Researcher: The target is acetolactate synthase from Rhodobacterales, possibly one domain of it: MRDTLSFSVLAFAGLGLWAQPTLAAELPNLPSGLVPQLLEEFVEVKPDGIFTYARFRFVAPELSDNASLDYEALADDFLVLCEQYALPKLSDQPEPIDRVIISFSDRAIEFGLSDPDAIQFFEQFTLKSGACIWEQF

The starting minibinder is: MSEIERLARQLIRLLRLIERLEQRLRAARAAGGSERAVYNIEEQIAIVEQRAARAYRRLERAA

Modelled complex:
């Protein structure tokens, strides 16, 4: 019963295991070549009484200087971000997510406010069975 | 159905959806709806407007 060696070894190994970081996914390379910065992300639980929304709001000042980076040019970027950035970050949400909204703005804008001088593009996906679905209306 | 016909039908559907959302927006404002409820409708209109503009440009190129 006089085991002083087991006393010193196992007690310290546990600290390393619990220090593993939860890595935030880095932004994927976007098909358009746009390099945005994440402004904020958050979940809104049924603001309309119907759907829970996950919102990912990006800033890309480049949009003000490059008119070829329009909604059509960014179409694949939205899907890539939904599938490769949003889905992994949403896997541990306690509330089921019904919709993902992704936005690009040429400048930081407070959520819920309008800026008529800003260049903005938005897209919405239905989140179903772990997939981002672009639904036609 | 040709690509032109498909794009035209898509554009019509999107324009009708915008009209319905604009009616909801007016009703929400008239009822004194919260800023958050009004913003939600405005955001949906912006999304559908972008899709309609894309459908219109594609229709122009196809014509």
């Amino acid at each position: 019963m006089r085991d002083t060696l087991s006393f010193s070894v196992l007690a310290f190994a546990g600290l390393g295991l619990w220090a593993q970081p939860t890595l935030a996914a880095e932004l994927p390379n976007l098909p358009s070549g746009l390099v945005p910065q994440l402004l904020e992300e958050f979940v809104e639980v049924k603001p309309d009484g119907i759907f829970t929304y996950a919102r990912f709001r990006f800033v890309a000042p480049e949009l003000s200087d490059n008119a070829s980076l329009d909604y059509e040019a960014l179409a694949d970027d939205f899907l890539v971000l939904c599938e490769q950035y949003a889905l992994p970050k949403l896997s541990d949400q306690p509330e089921p997510i019904d919709r993902v909204i992704i936005s690009f703005s040429d400048r930081a804008i407070e959520f819920g406010l309008s800026d008529p001088d800003a260049i903005q593009f938005f897209e919405q996906f239905t989140l179903k069975s772990g997939a981002c679905i672009w639904e036609q209306f | 159905m040709s690509e032109i016909e498909r794009l035209a039908r898509q554009l019509i559907r999107l324009l009708r959806l915008i009209e319905r959302l604009e009616q909801r927006l007016r009703a929400a404002r008239a009822a004194g709806g919260s800023e958050r409820a009004v913003y939600n409708i405005e955001e949906q209109i912006a999304i559908v407007e972008q899709r309609a503009a894309r459908a219109y440009r594609r229709l122009e190129r196809a014509a």

Modeller: All structures here are computed, and every statement about binding is a prediction from a modelled interface, not a measurement.

Researcher: The first candidate is E43D. The binder's E43 forms a salt bridge with target R55 and rests against I101. What happens?

Modeller: Predicted binding is reduced. D43 keeps the salt bridge but loses I101, and binder R51 leaves target Y71. The shorter side chain may hold its charge too near a hydrophobic surface.

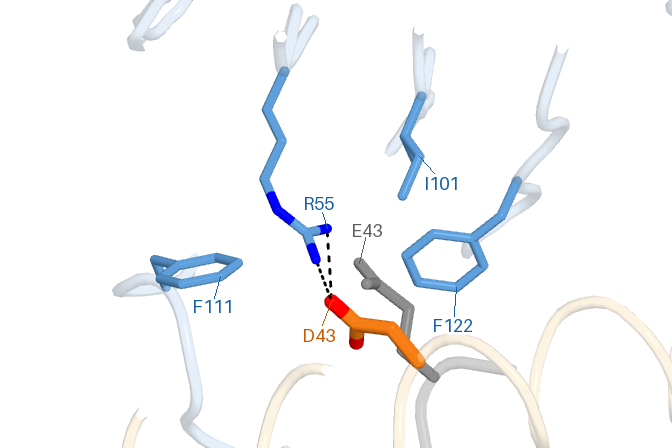
E43D near target R55, I101 and F122, with the old side chain gray, the new one orange and target residues blue. In every panel, a dashed line is a polar contact in that particular model; some don't hold up in repeat predictions, and the text doesn't count them.

Researcher: What about Q50V? Binder Q50 lies against target Y71, F121 and F122 and hydrogen-bonds to the F122 backbone.

Modeller: Predicted binding is much weaker, with no reliable pose. Valine's side chain cannot make that hydrogen bond, which probably helps position the helix.

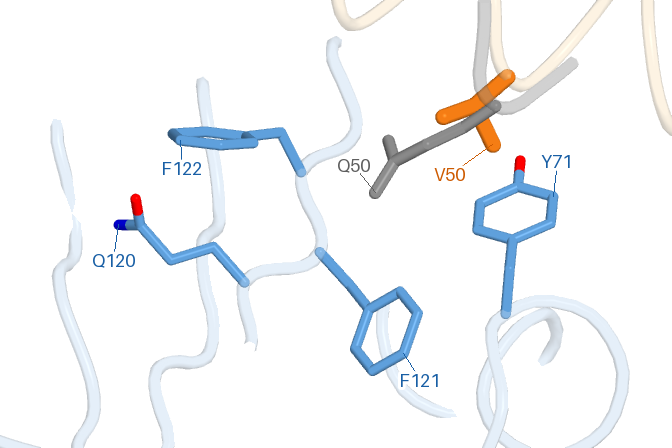
Q50V beside target Y71, F121 and F122.

Researcher: Consider Q10L+R51K+R54P. Binder Q10 grazes target W134, and R54 leans on Y71. R51 contacts Y71, W134 and F137, pairs with E123, and hydrogen-bonds to the Q124 and E135 backbones.

Modeller: Predicted binding is weaker. L10 brushes target Q136 and P54 meets E72. K51 retains Y71, adding a hydrogen bond, and keeps E123 and F137, but loses W134 and both backbone bonds. That loss or proline's strain on the helix could be responsible.

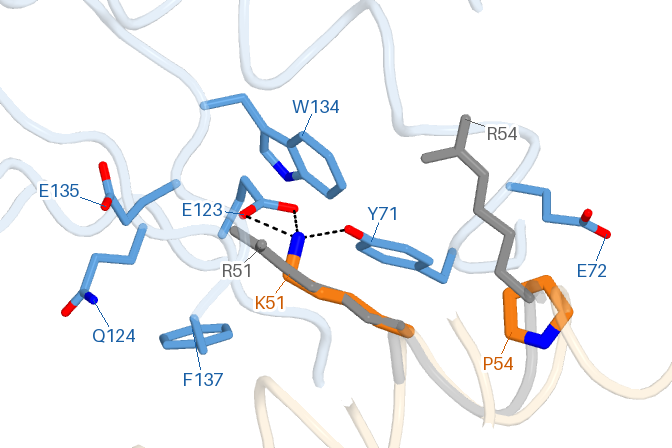
R51K and R54P with target Y71, E72, E123 and W134.

Researcher: And R54L alone, at the binder position leaning on target Y71?

Modeller: Predicted binding is improved, so this becomes the reference. L54 touches both Y71 and E72 of the target. Leucine suits helices and plausibly covers the aromatic ring with less flexibility to lose than arginine.

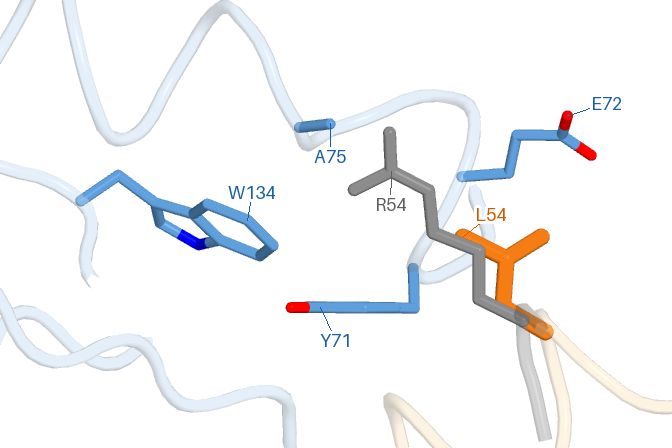
R54L beside target Y71 and E72.

Researcher: How does R51F fare? Binder R51 sits among target Y71, W134 and F137, bonding to E123 and the E135 backbone.

Modeller: Predicted binding is sharply reduced, and no dependable pose emerges. Despite the aromatic neighbours, this site seems to need polar bonds that phenylalanine cannot supply.

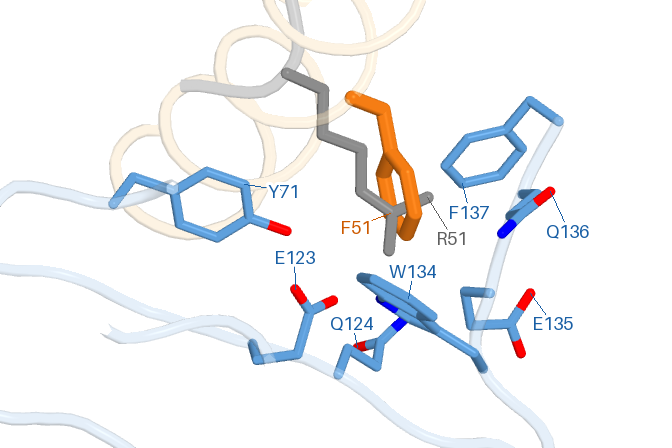
R51F among target Y71, E123, W134 and F137.

Researcher: Take Y39F+Q50Y. Binder Y39 rests on target F111 and G112, while Q50 bonds to the F122 backbone beside Y71 and F121.

Modeller: The pair makes predicted binding far weaker. Both keep their packing partners, but Y50 bonds to the target's Q120 backbone instead. Binder R36, R51 and R58 lose contacts with target E44, Y71 and E72, respectively. The helix may be displaced, though this candidate cannot separate the replacements.

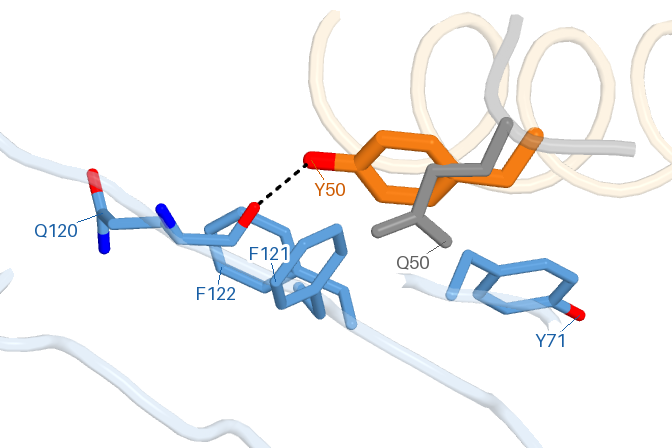
Q50Y with target Y71, Q120, F121 and F122.

Researcher: What of Q10E+R36Q+L54Y? Binder Q10 has no stable partner, R36 pairs with target E44 and touches F111, and L54 covers Y71 and E72.

Modeller: Predicted binding is reduced. E10 remains unengaged, Q36 hydrogen-bonds to target E44 and touches P47, and Y54 keeps leucine's partners. Binder L14, R51 and R58 lose contacts with target F137, Y71 and E72, respectively. Tyrosine's bulk is one possible cause.

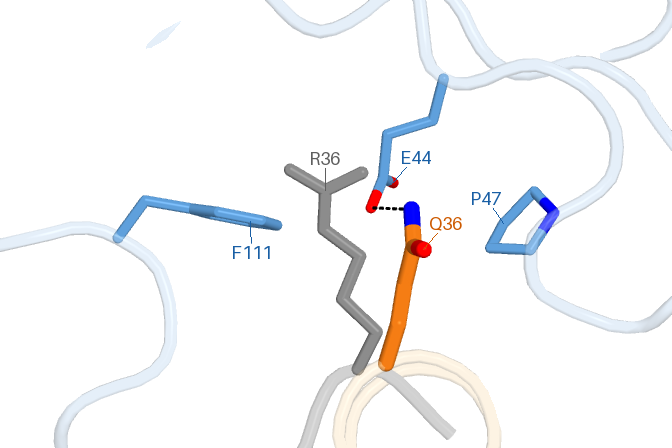
R36Q near target E44, P47 and F111.

Researcher: Suppose Q50Y comes alone, replacing the glutamine bonded to the target's F122 backbone.

Modeller: Predicted binding is again much weaker, so this replacement is sufficient. Y50 keeps target Y71 and F121, loses F122 and bonds to the Q120 backbone. Binder R36, R51 and R58 shed the same contacts as with the pair. Glutamine's length and amide appear matched to this spot.

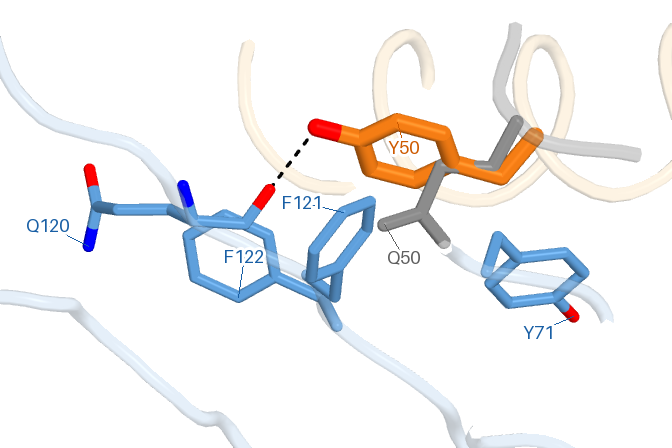
Q50Y beside target Y71, Q120, F121 and F122.

Researcher: Next is L14F+Q44E+L54S. Binder L14 touches target F137, Q44 hydrogen-bonds to Q124, and L54 lies on Y71 and E72.

Modeller: Predicted binding is essentially unchanged, and the reference stays. F14 moves to target W134 and Q136, binder E44 only skims Q124, and S54 keeps both partners while hydrogen-bonding to E72. Elsewhere, binder Q10 and I47 gain contacts while V48 and R51 lose some. Gains and losses may cancel.

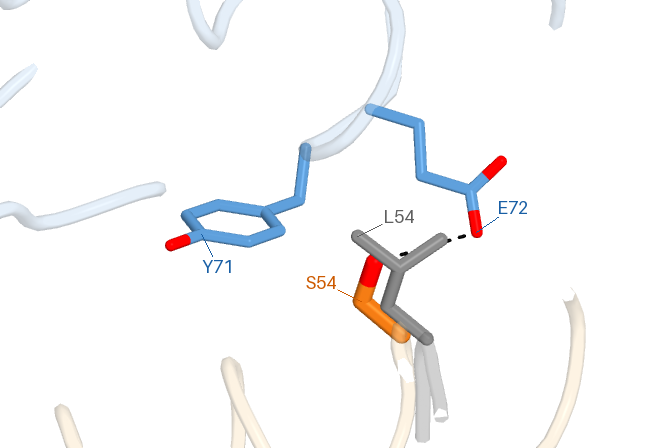
L54S beside target Y71 and E72.

Researcher: What does I47Q do? Binder I47 sits against target F122.

Modeller: It leaves predicted binding greatly reduced. Q47 still touches target F122 and adds a hydrogen bond to Q124, while binder E43 loses I101. The new bond probably cannot repay burying a polar amide against an aromatic ring.

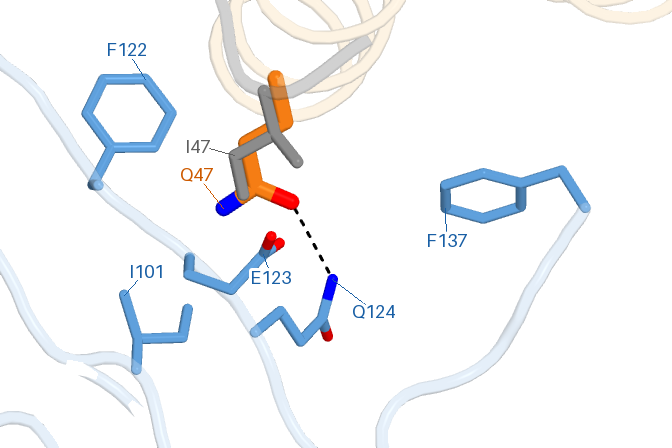
I47Q near target I101, F122 and Q124.

Researcher: Then E43P+R51E+R58S? Binder E43, R51 and R58 form salt bridges with target R55, E123 and E72, respectively. E43 also touches I101 and F122, and R51 has its aromatic and backbone contacts.

Modeller: Predicted binding is far weaker, without a trustworthy pose. Proline may distort the helix, E51 would face the like-charged target E123, and serine cannot form a salt bridge. Their separate effects are unknown.

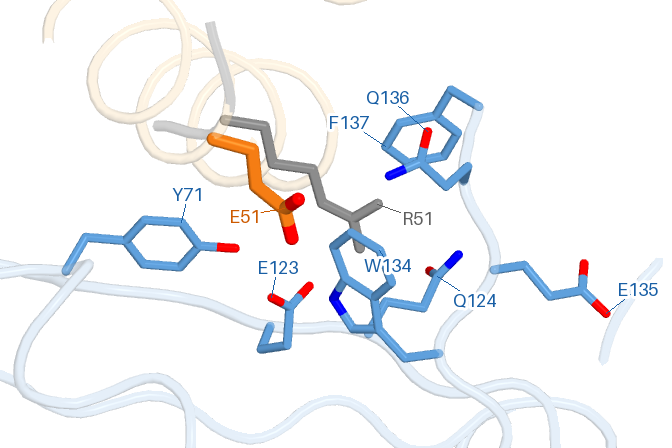
R51E laid onto the reference's pose, near target Y71, E123 and W134.

Researcher: How about L54W, where the binder's leucine covers target Y71 and E72?

Modeller: Weaker binding is predicted. W54 keeps both partners, but binder R36, R51 and R58 lose contacts with target E44, Y71 and E72, respectively. As suspected for tyrosine, a large ring may nudge the helix out of place.

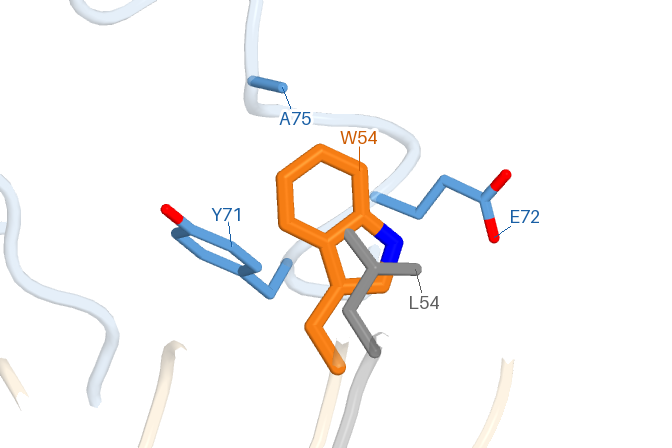
L54W beside target Y71, E72 and A75.

Researcher: And Y39F by itself? Binder Y39 lies on target F111 and G112.

Modeller: Predicted binding is about unchanged, so the reference keeps tyrosine. F39 makes the same contacts, suggesting that the hydroxyl adds little.

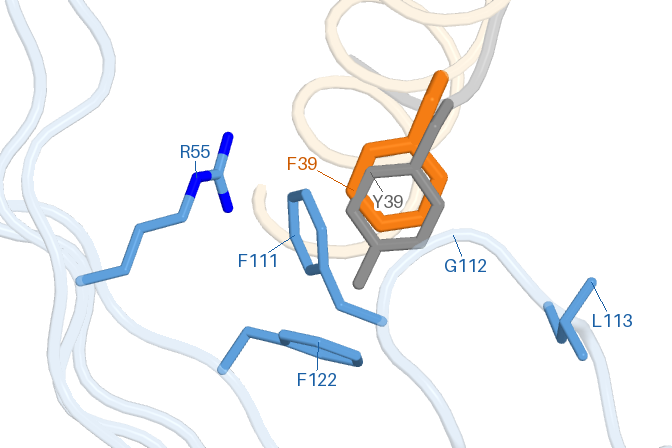
Y39F against target F111 and G112.

Researcher: Now E43V+R58K. Binder E43 pairs with target R55 and touches I101 and F122, while R58 pairs with E72.

Modeller: Predicted binding is much stronger, making this the reference. Both salt bridges disappear: V43 rests on target F122, and K58 hardly reaches E72. Binder I47 gains contact with target E123. Removing a charge from a hydrophobic patch is a plausible explanation, but neither replacement is tested alone.

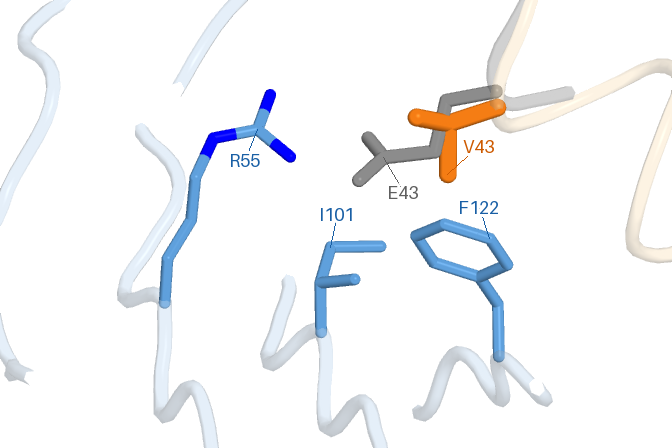
E43V near target R55, I101 and F122.

Researcher: What about R36G+N40H+R57K? Binder R36 pairs with target E44 and touches F111. N40 touches P47 and hydrogen-bonds to R55, and R57 only grazes D70 and E72.

Modeller: Predicted binding is improved, and all three enter the reference. G36 nearly lets go of target E44, but H40 contacts P47, D48 and Y53 and hydrogen-bonds to Y53 and R55. K57 forms salt bridges with D70 and E72. Binder V43 and Q50 also gain packing on target I101 and F122, respectively. Together these gains presumably outweigh the lost salt bridge.

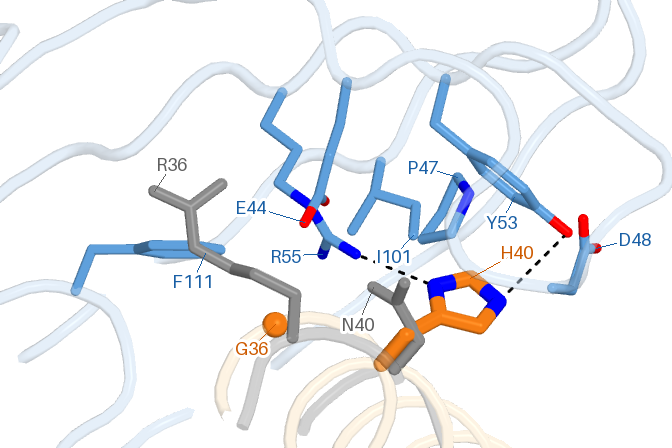
N40H and R36G with target E44, P47, D48, Y53 and R55.

Researcher: Consider Q10R+V48G+R51H. Binder Q10 has no lasting contact and V48 touches target F137. R51 holds E123, the E135 backbone, Y71, W134 and F137.

Modeller: Here predicted binding is reduced. R10 reaches target Q136, while G48 scarcely meets F137. H51 keeps the aromatic neighbours and hydrogen-bonds to Y71 and E123, but lacks the salt bridge and backbone bond. Binder Q50 also loses packing on target F122. These losses, or glycine loosening the helix, could explain it.

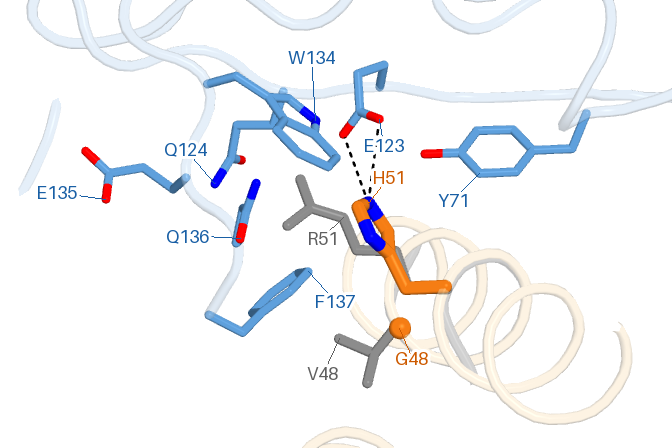
R51H and V48G with target Y71, E123, W134 and F137.

Researcher: And L17A? Binder L17, on the first helix, touches target F137.

Modeller: Predicted binding is effectively unchanged, and leucine stays. A17 barely reaches target F137, and binder R13 and L14 lose it, while Q44 picks it up. The first helix's contacts seem secondary.

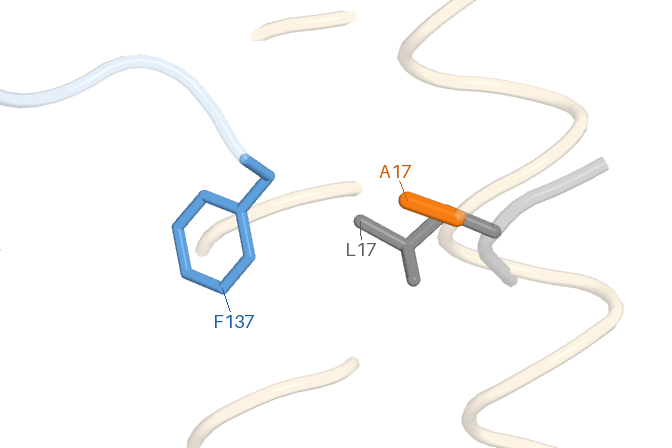
L17A beside target F137.

Researcher: Which design is best overall?

Modeller: The one carrying R36G+N40H+E43V+R54L+R57K+R58K, whose predicted binding is much stronger than the start's: MSEIERLARQLIRLLRLIERLEQRLRAARAAGGSEGAVYHIEVQIAIVEQRAALAYKKLERAA

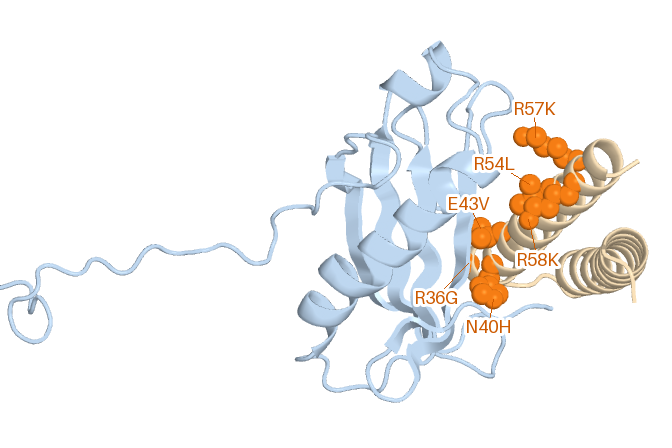
The final complex, with the target pale blue, the binder pale orange and side chains that differ from the start as orange spheres.

Researcher: What does this target want from a binder?

Modeller: The predictions favor an interface carried by the binder's second helix. At its centre are hydrophobic I47 on target F122, Q50 bonding to the F122 backbone, and R51 reaching target E123 and the E135 backbone among aromatic rings.

Around these, they favor an aromatic ring at binder 39 over target F111 and G112, and leucine at 54 against target Y71. Binder V43 on target I101 and F122, H40 by Y53 and R55, and K57 by D70 and E72 also look suitable, though each is supported only in combination.

They disfavor aspartate at binder 43, glutamine at 47, valine or tyrosine at 50, and large rings at 54. Every candidate that replaces R51 or puts proline in this helix also has weaker predicted binding.